Designing an antibody Fv against a Dyadobacter ferric uptake regulator family protein

Target sequence: MSIEEQILLYFDENNLRRSSKKILVAKYLTAYQTEVAAETLWIMIRQKRMNISIASVYQALKWLVDLGYATKILKGRKTLYQIKETTPLSN

Starting Fv, numbered sequentially along each chain: VH: EVQLQESGPSLVKPSQTLSLTCSVTGDSVSSGRWNWIRKFPGNKLEYMGYINRNEFISYNPSLESRISITRDTSKNQYYLQLNSVTTEDTATYFCARSGNDRVLDYWGQGTTLTVSS VL: QAVVTQESALTTSPGETVTLTCRSSTGAITPVIYANWVQEKPDHLFTGLIGGTSNRIPGVPARFSGSLIGDKAALTITGAQTEDEAIYFCALSTVFTAVFGGGTKLTVL

Computed backbone of the complex, before any changes:
Amino acid sequence: MSIEEQILLYFDENNLRRSSKKILVAKYLTAYQTEVAAETLWIMIRQKRMNISIASVYQALKWLVDLGYATKILKGRKTLYQIKETTPLSN
Amino acid sequence: EVQLQESGPSLVKPSQTLSLTCSVTGDSVSSGRWNWIRKFPGNKLEYMGYINRNEFISYNPSLESRISITRDTSKNQYYLQLNSVTTEDTATYFCARSGNDRVLDYWGQGTTLTVSS
Amino acid sequence: QAVVTQESALTTSPGETVTLTCRSSTGAITPVIYANWVQEKPDHLFTGLIGGTSNRIPGVPARFSGSLIGDKAALTITGAQTEDEAIYFCALSTVFTAVFGGGTKLTVL
């Protein structure tokens, strides 16, 4: 199950309204796959004509980390994020 | 030492489905990004799509309605399906690996597909 | 999409410096759109040279370098050698897809 599918399931199982911004950030983070700064993700998303604030990107990243879908990585003064590796249909 | 090798038919009839296999040695298809590219007569390259280590799949929008990329980690292989082929799909098909800077660093030798009645 | 334009052919001599260029019809190469360079030698022998616009792949000779010059991506071969005779493709990529240029045939005489 892809991370996007897991997130959609999470919203459904918890009776939450789906957040297009959280799904979008998760999609870009998963496509990037290695560690990346929030500002870099924000630039990439805006390149595709999406109107998203940097605050929304940070909120989505925090949400993904809190739920265990992403890892926050501190490298000196930089904060980076990385999607967690999925094992097929198991982790 | 990473090696990729394409396999599949050399001739397919119009309207049929093309199916190709990429066999990988020296690296795992469960890590990294695994791509399909084709080269048309006349030396034009077209990026087709990829599957990455998180099973995230992305396709060239021009092919999105016809293309499927999958993998089998137990065989260390990944696959291309292209539905409803026409003579315009005649090309040499390559599998290739890419890394963090998105360069296609290792390529297979390519397999030539002709679409003809 | 974008159309990626390269010189169709360039000729150089051993020891000379040559620069191949790559531009997008959209005119913008940003920090998140990578220019990548690959080399094709006879019999469909493709190898990667430059990723991330300027990052040389391990094992690629130091004479190859990638950069941005204005709104174009550039591959510079400093001190070209006869074995550098090949077709060079640039690709402009996002995290989702890529667009290849038409390729530059480099002749080294």

All structures and binding effects described here are computed predictions, and none is measured in a laboratory.

1. Q: Would R to N at VH position 102 tighten or loosen the grip on the target? A: Tighten it, by prediction. In CDR-H3, R102 only grazes target Y32 and M44, and N102 makes no lasting contact. Elsewhere, VH R33, N52 and N54 gain hydrogen bonds involving backbone atoms, while a few other contacts lapse. Removing the long, charged side chain may let neighbouring loops settle better. This variant becomes the reference, the best design so far, on which the next step builds.

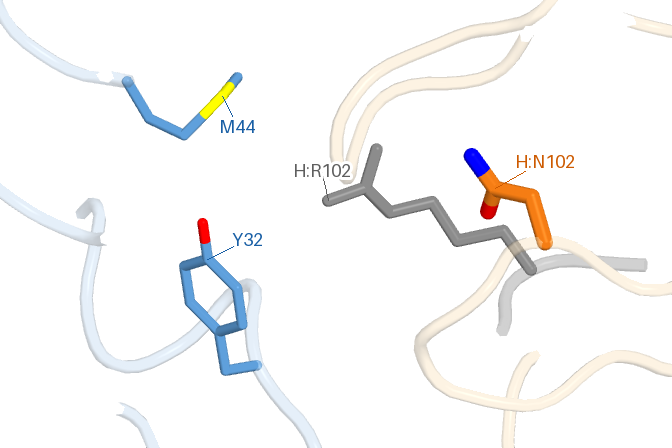
R to N at VH position 102, with the old side chain gray, the new one orange, and target Y32 and M44 blue. Here and below, any dashes link polar atoms that lie close in one sampled model; the description keeps to bonds found in a majority of the models.

2. Q: Is the interaction likely to be reinforced by F to I at VH position 56? A: No, likely badly undermined. The F56 ring in CDR-H2 lies against target K27, Y28, T30 and A31, whereas the variant cannot be placed reliably. A smaller, branched side chain probably cannot cover this stretch of helix.

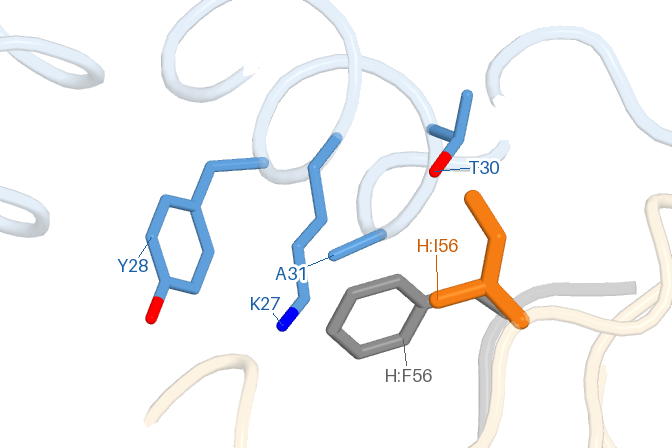
F to I at VH position 56, overlaid on the earlier pose, with target K27, Y28, T30 and A31.

3. Q: With Y to Q at VH position 50, how does binding compare with the reference? A: It is predicted to be far weaker. Y50 in CDR-H2 only brushes target A31, yet no dependable binding pose emerges with glutamine. So slight a contact does not explain the loss; the ring may support the surrounding loops.

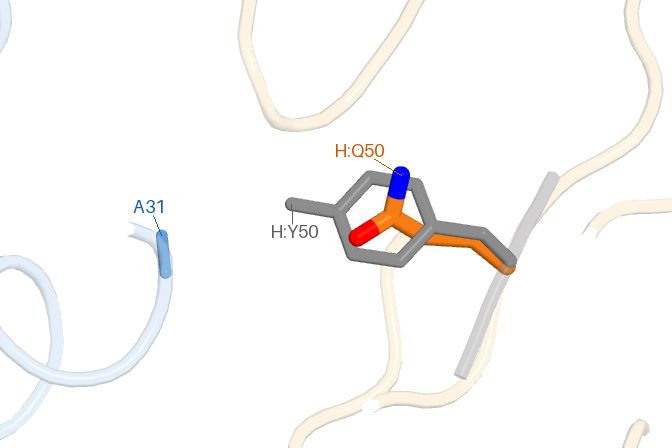
Y to Q at VH position 50, overlaid on the earlier pose, with target A31.

4. Q: Would N to L at VH position 52 tighten or loosen the grip? A: Loosen it, in the model. N52 in CDR-H2 hydrogen-bonds to the backbone of target T30 and A31. Leucine is similar in size but its side chain cannot form such bonds, a plausible cause, though the variant's pose is uncertain.

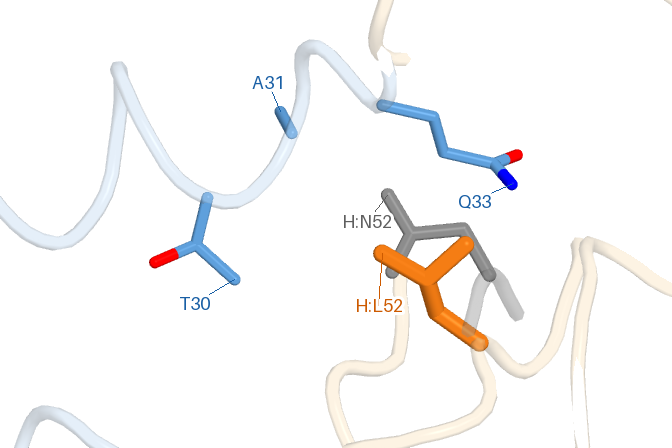
N to L at VH position 52, with target T30, A31 and Q33.

5. Q: Is the interaction likely to be reinforced by Y to N at VH position 50? A: No, it is expected to suffer greatly. The light contact with target A31 again gives way to an uncertain pose. Both amides fare poorly, which suggests a structural role for tyrosine's bulk.

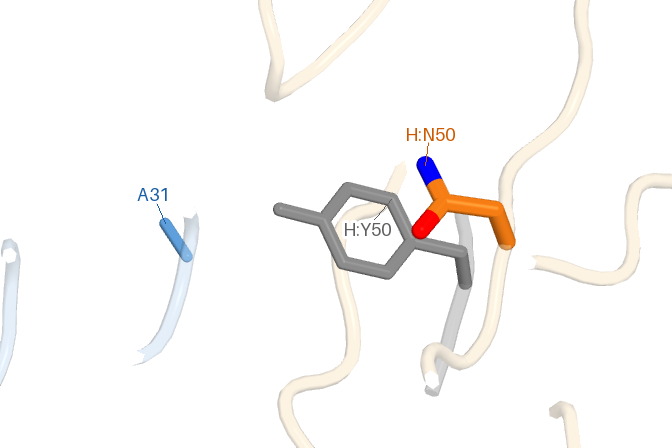
Y to N at VH position 50, with target A31.

6. Q: With N to M at VH position 52, how does binding compare with the reference? A: It is modelled as weaker. Methionine rests against target Q33 but gives up the bonds to the T30 and A31 backbone. VH R53 and N54 find new hydrogen bonds, to target Y32 and T86 respectively, which apparently do not compensate.

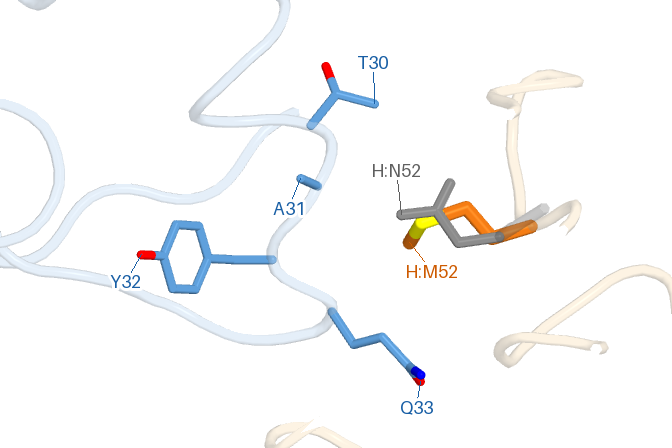
N to M at VH position 52, with target T30, A31, Y32 and Q33.

7. Q: Would G to D at VH position 99 tighten or loosen the grip? A: Neither, by prediction. This CDR-H3 position just skims target Q33 with either residue, so the added charge seems to find no useful partner. The reference keeps glycine.

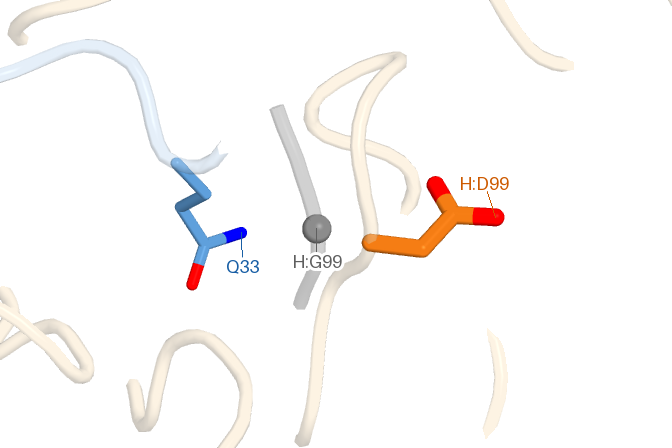
G to D at VH position 99, with target Q33.

8. Q: Is the interaction likely to be reinforced by R to P at VH position 33? A: No, a severe loss is predicted. R33 in CDR-H1 hydrogen-bonds through its backbone to target Q33, while the variant finds no convincing pose. Proline lacks a backbone NH and restricts loop shape, and either could be responsible.

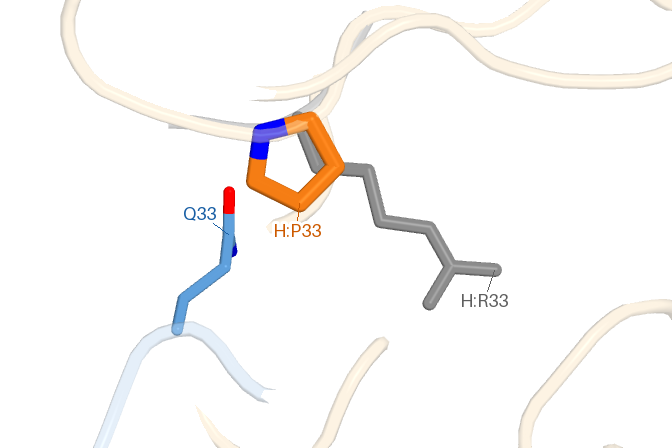
R to P at VH position 33, overlaid on the earlier pose, with target Q33.

9. Q: With V to I at VL position 95, how does binding compare with the reference? A: It is computed to be about the same. Either residue in CDR-L3 nestles against target A31, Y32 and M44. This hydrophobic patch seems to accept an extra carbon without rewarding it, and valine stays.

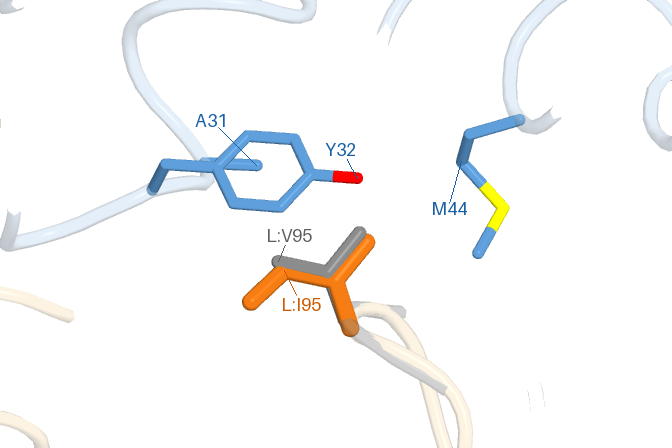
V to I at VL position 95, with target A31, Y32 and M44.

10. Q: Would R to K at VH position 53 tighten or loosen the grip? A: Tighten it, in the model. R53 in CDR-H2 hydrogen-bonds to the backbone of target Q33 and forms a salt bridge with target E85. Lysine keeps the positive charge and the hydrogen bond, but shows no salt bridge at this step, so the contacts leave the gain unexplained. K53 joins the reference.

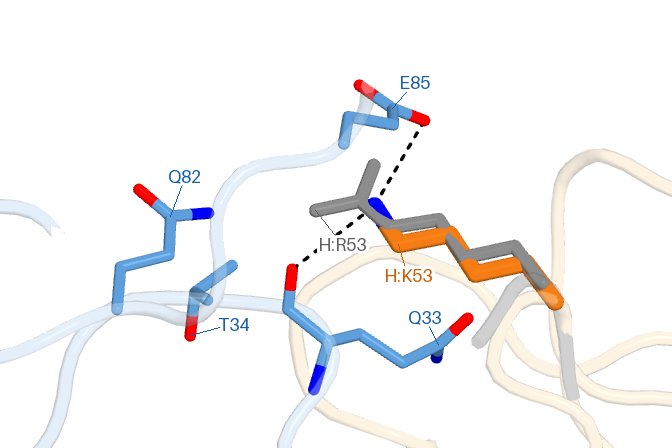
R to K at VH position 53, with target Q33, T34, Q82 and E85.

11. Q: Is the interaction likely to be reinforced by F to H at VH position 56? A: No, it is expected to weaken sharply. Phenylalanine spans target K27, Y28, T30 and A31, but with histidine the placement is unreliable. A smaller, more polar ring seems a poor match for this surface.

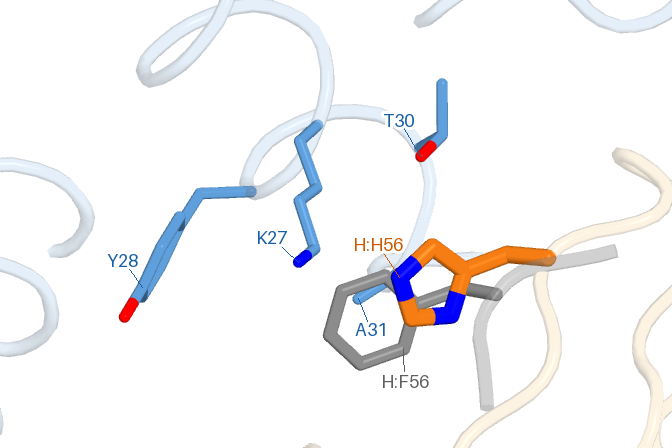
F to H at VH position 56, with target K27, Y28, T30 and A31.

12. Q: With F to Y at VH position 56, how does binding compare with the reference? A: It is predicted to be much weaker. Tyrosine still meets target K27, T30 and A31 but loses Y28. Despite contacts gained elsewhere, the added hydroxyl appears costly, perhaps because it shifts the ring in a snug site.

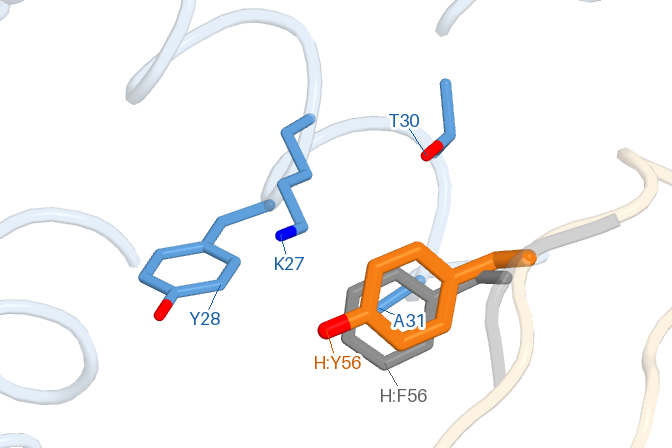
F to Y at VH position 56, with target K27, Y28, T30 and A31.

13. Q: Would N to Y at VH position 54 tighten or loosen the grip? A: Tighten it, as computed. N54 in CDR-H2 touches target T30 and hydrogen-bonds to its backbone. Tyrosine loses that bond but stays against T30, reaches target I83 and hydrogen-bonds to target E85. The longer reach seems to outweigh even VH N52 losing its bond to target A31. Y54 is carried forward.

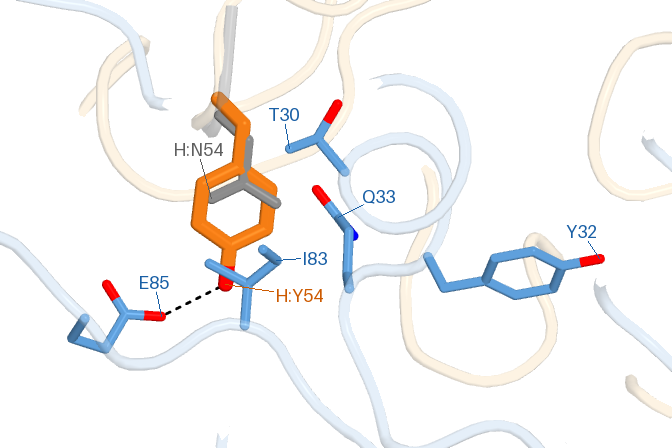
N to Y at VH position 54, with target T30, I83 and E85 among the residues drawn.

14. Q: Is the interaction likely to be reinforced by G to F at VH position 99? A: No, it is predicted to stay much as it is. Glycine grazes target Q33, and phenylalanine holds no steady contact. New packing elsewhere, including VH D101 against target Y32, brings no clear benefit, so glycine remains.

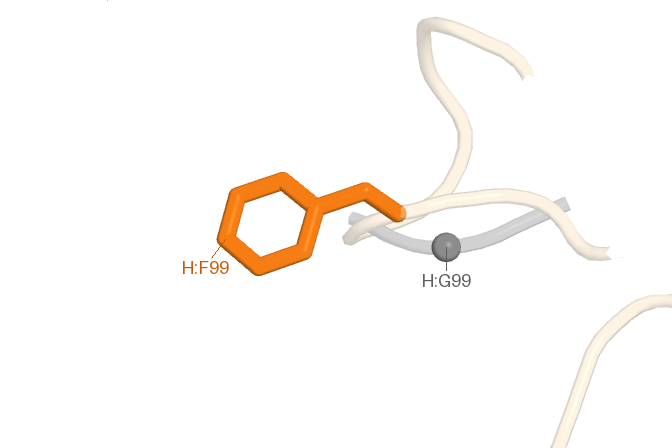
G to F at VH position 99, with no target residue near enough to draw.

15. Q: With G to P at VH position 32, how does binding compare with the reference? A: It is expected to be weaker. Both residues only brush target Q33, so contacts do not account for the drop. CDR-H1 may need a backbone shape that glycine allows and proline resists.

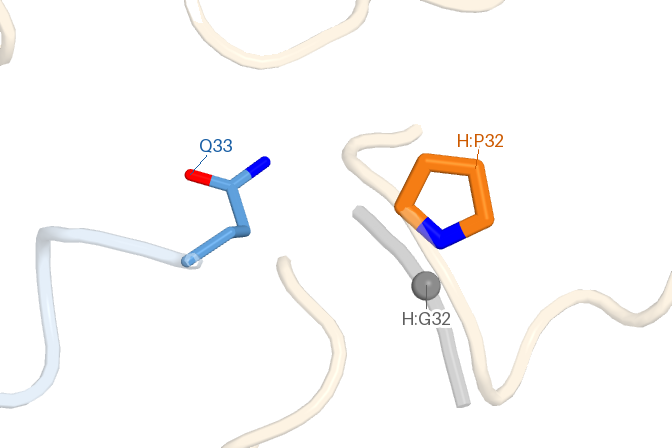
G to P at VH position 32, with target Q33.

16. Q: Would V to T at VL position 95 tighten or loosen the grip? A: Loosen it greatly, by prediction. Threonine keeps valine's contact with target Y32 but loses A31 and M44, and VL V32 parts from target T40. Since the shapes are similar and isoleucine is tolerated, the polar hydroxyl is the probable cause.

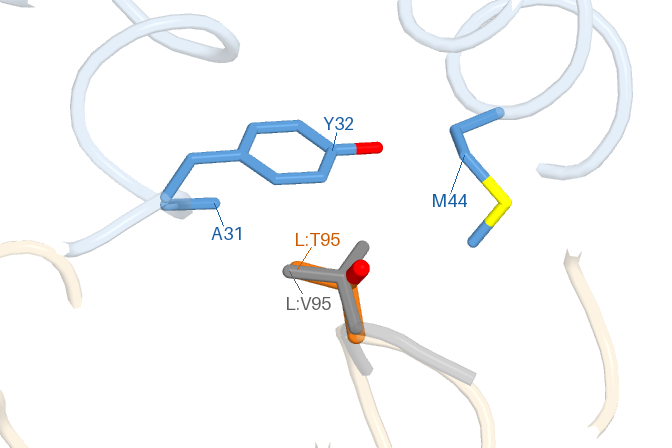
V to T at VL position 95, with target A31, Y32 and M44.

17. Q: Is the interaction likely to be reinforced by T to I at VL position 94? A: No, it is modelled as heavily undermined. T94 in CDR-L3 leans on target M44, and the variant has no trustworthy pose. Isoleucine may crowd the site, or the loop may need threonine's hydroxyl.

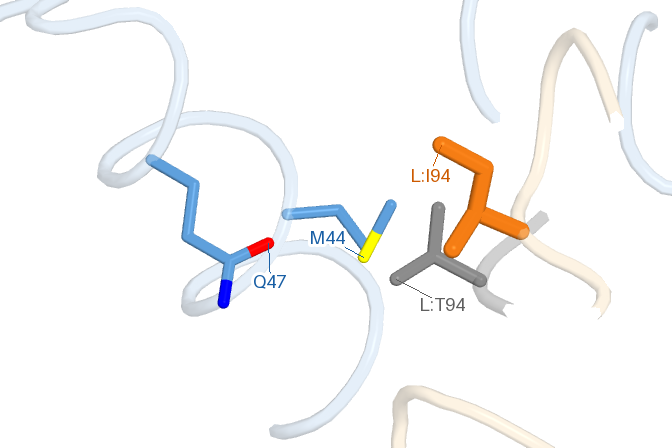
T to I at VL position 94, with target M44 and Q47.

18. Q: With R to N at VH position 33, how does binding compare with the reference? A: It is computed to be weaker. Arginine bonds to target Q33 through its own backbone, while asparagine both hydrogen-bonds to Q33 and sits against it. These contacts do not explain the decline, and the reference keeps arginine.

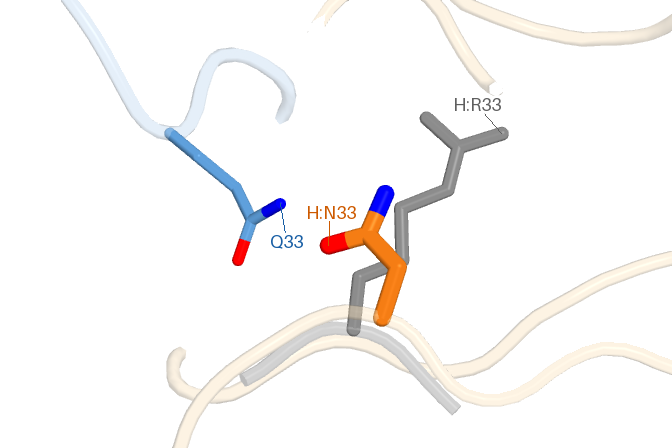
R to N at VH position 33, with target Q33.

The best design overall carries three VH replacements: R to K at position 53, N to Y at position 54 and R to N at position 102. It is predicted to bind far better than the starting Fv, with moderate confidence in the modelled interface.

Final sequence: VH: EVQLQESGPSLVKPSQTLSLTCSVTGDSVSSGRWNWIRKFPGNKLEYMGYINKYEFISYNPSLESRISITRDTSKNQYYLQLNSVTTEDTATYFCARSGNDNVLDYWGQGTTLTVSS VL: QAVVTQESALTTSPGETVTLTCRSSTGAITPVIYANWVQEKPDHLFTGLIGGTSNRIPGVPARFSGSLIGDKAALTITGAQTEDEAIYFCALSTVFTAVFGGGTKLTVL

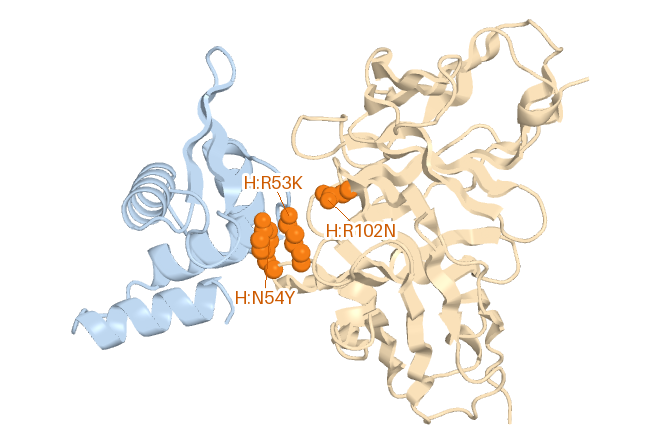
The final complex, with the target pale blue, the binder pale orange and side chains that differ from the start as orange spheres.

Against the target's helices, the predictions favor closely fitted, largely nonpolar packing. VH position 56 prefers phenylalanine over target K27, Y28, T30 and A31, and VL position 95 takes valine or isoleucine against target A31, Y32 and M44. VL V32, T94 and F96 complete the packing around target M44.

Around target T30, Q33 and E85, they favor well-placed polar groups. VH N52 bonds to the T30 backbone, and the backbone of VH R33 bonds to Q33. VH K53 forms a salt bridge with E85 in the final model, while VH Y54 hydrogen-bonds to E85 and covers target T30 and I83. At the margins, VH does better with asparagine than arginine at position 102, and gains nothing from either replacement at position 99.

The predictions argue against proline at VH position 32 or 33, asparagine at VH 33, amides in place of VH Y50, nonpolar side chains at VH 52, and even close relatives of phenylalanine at VH 56. In VL, they disfavor isoleucine at position 94 and a polar side chain at position 95.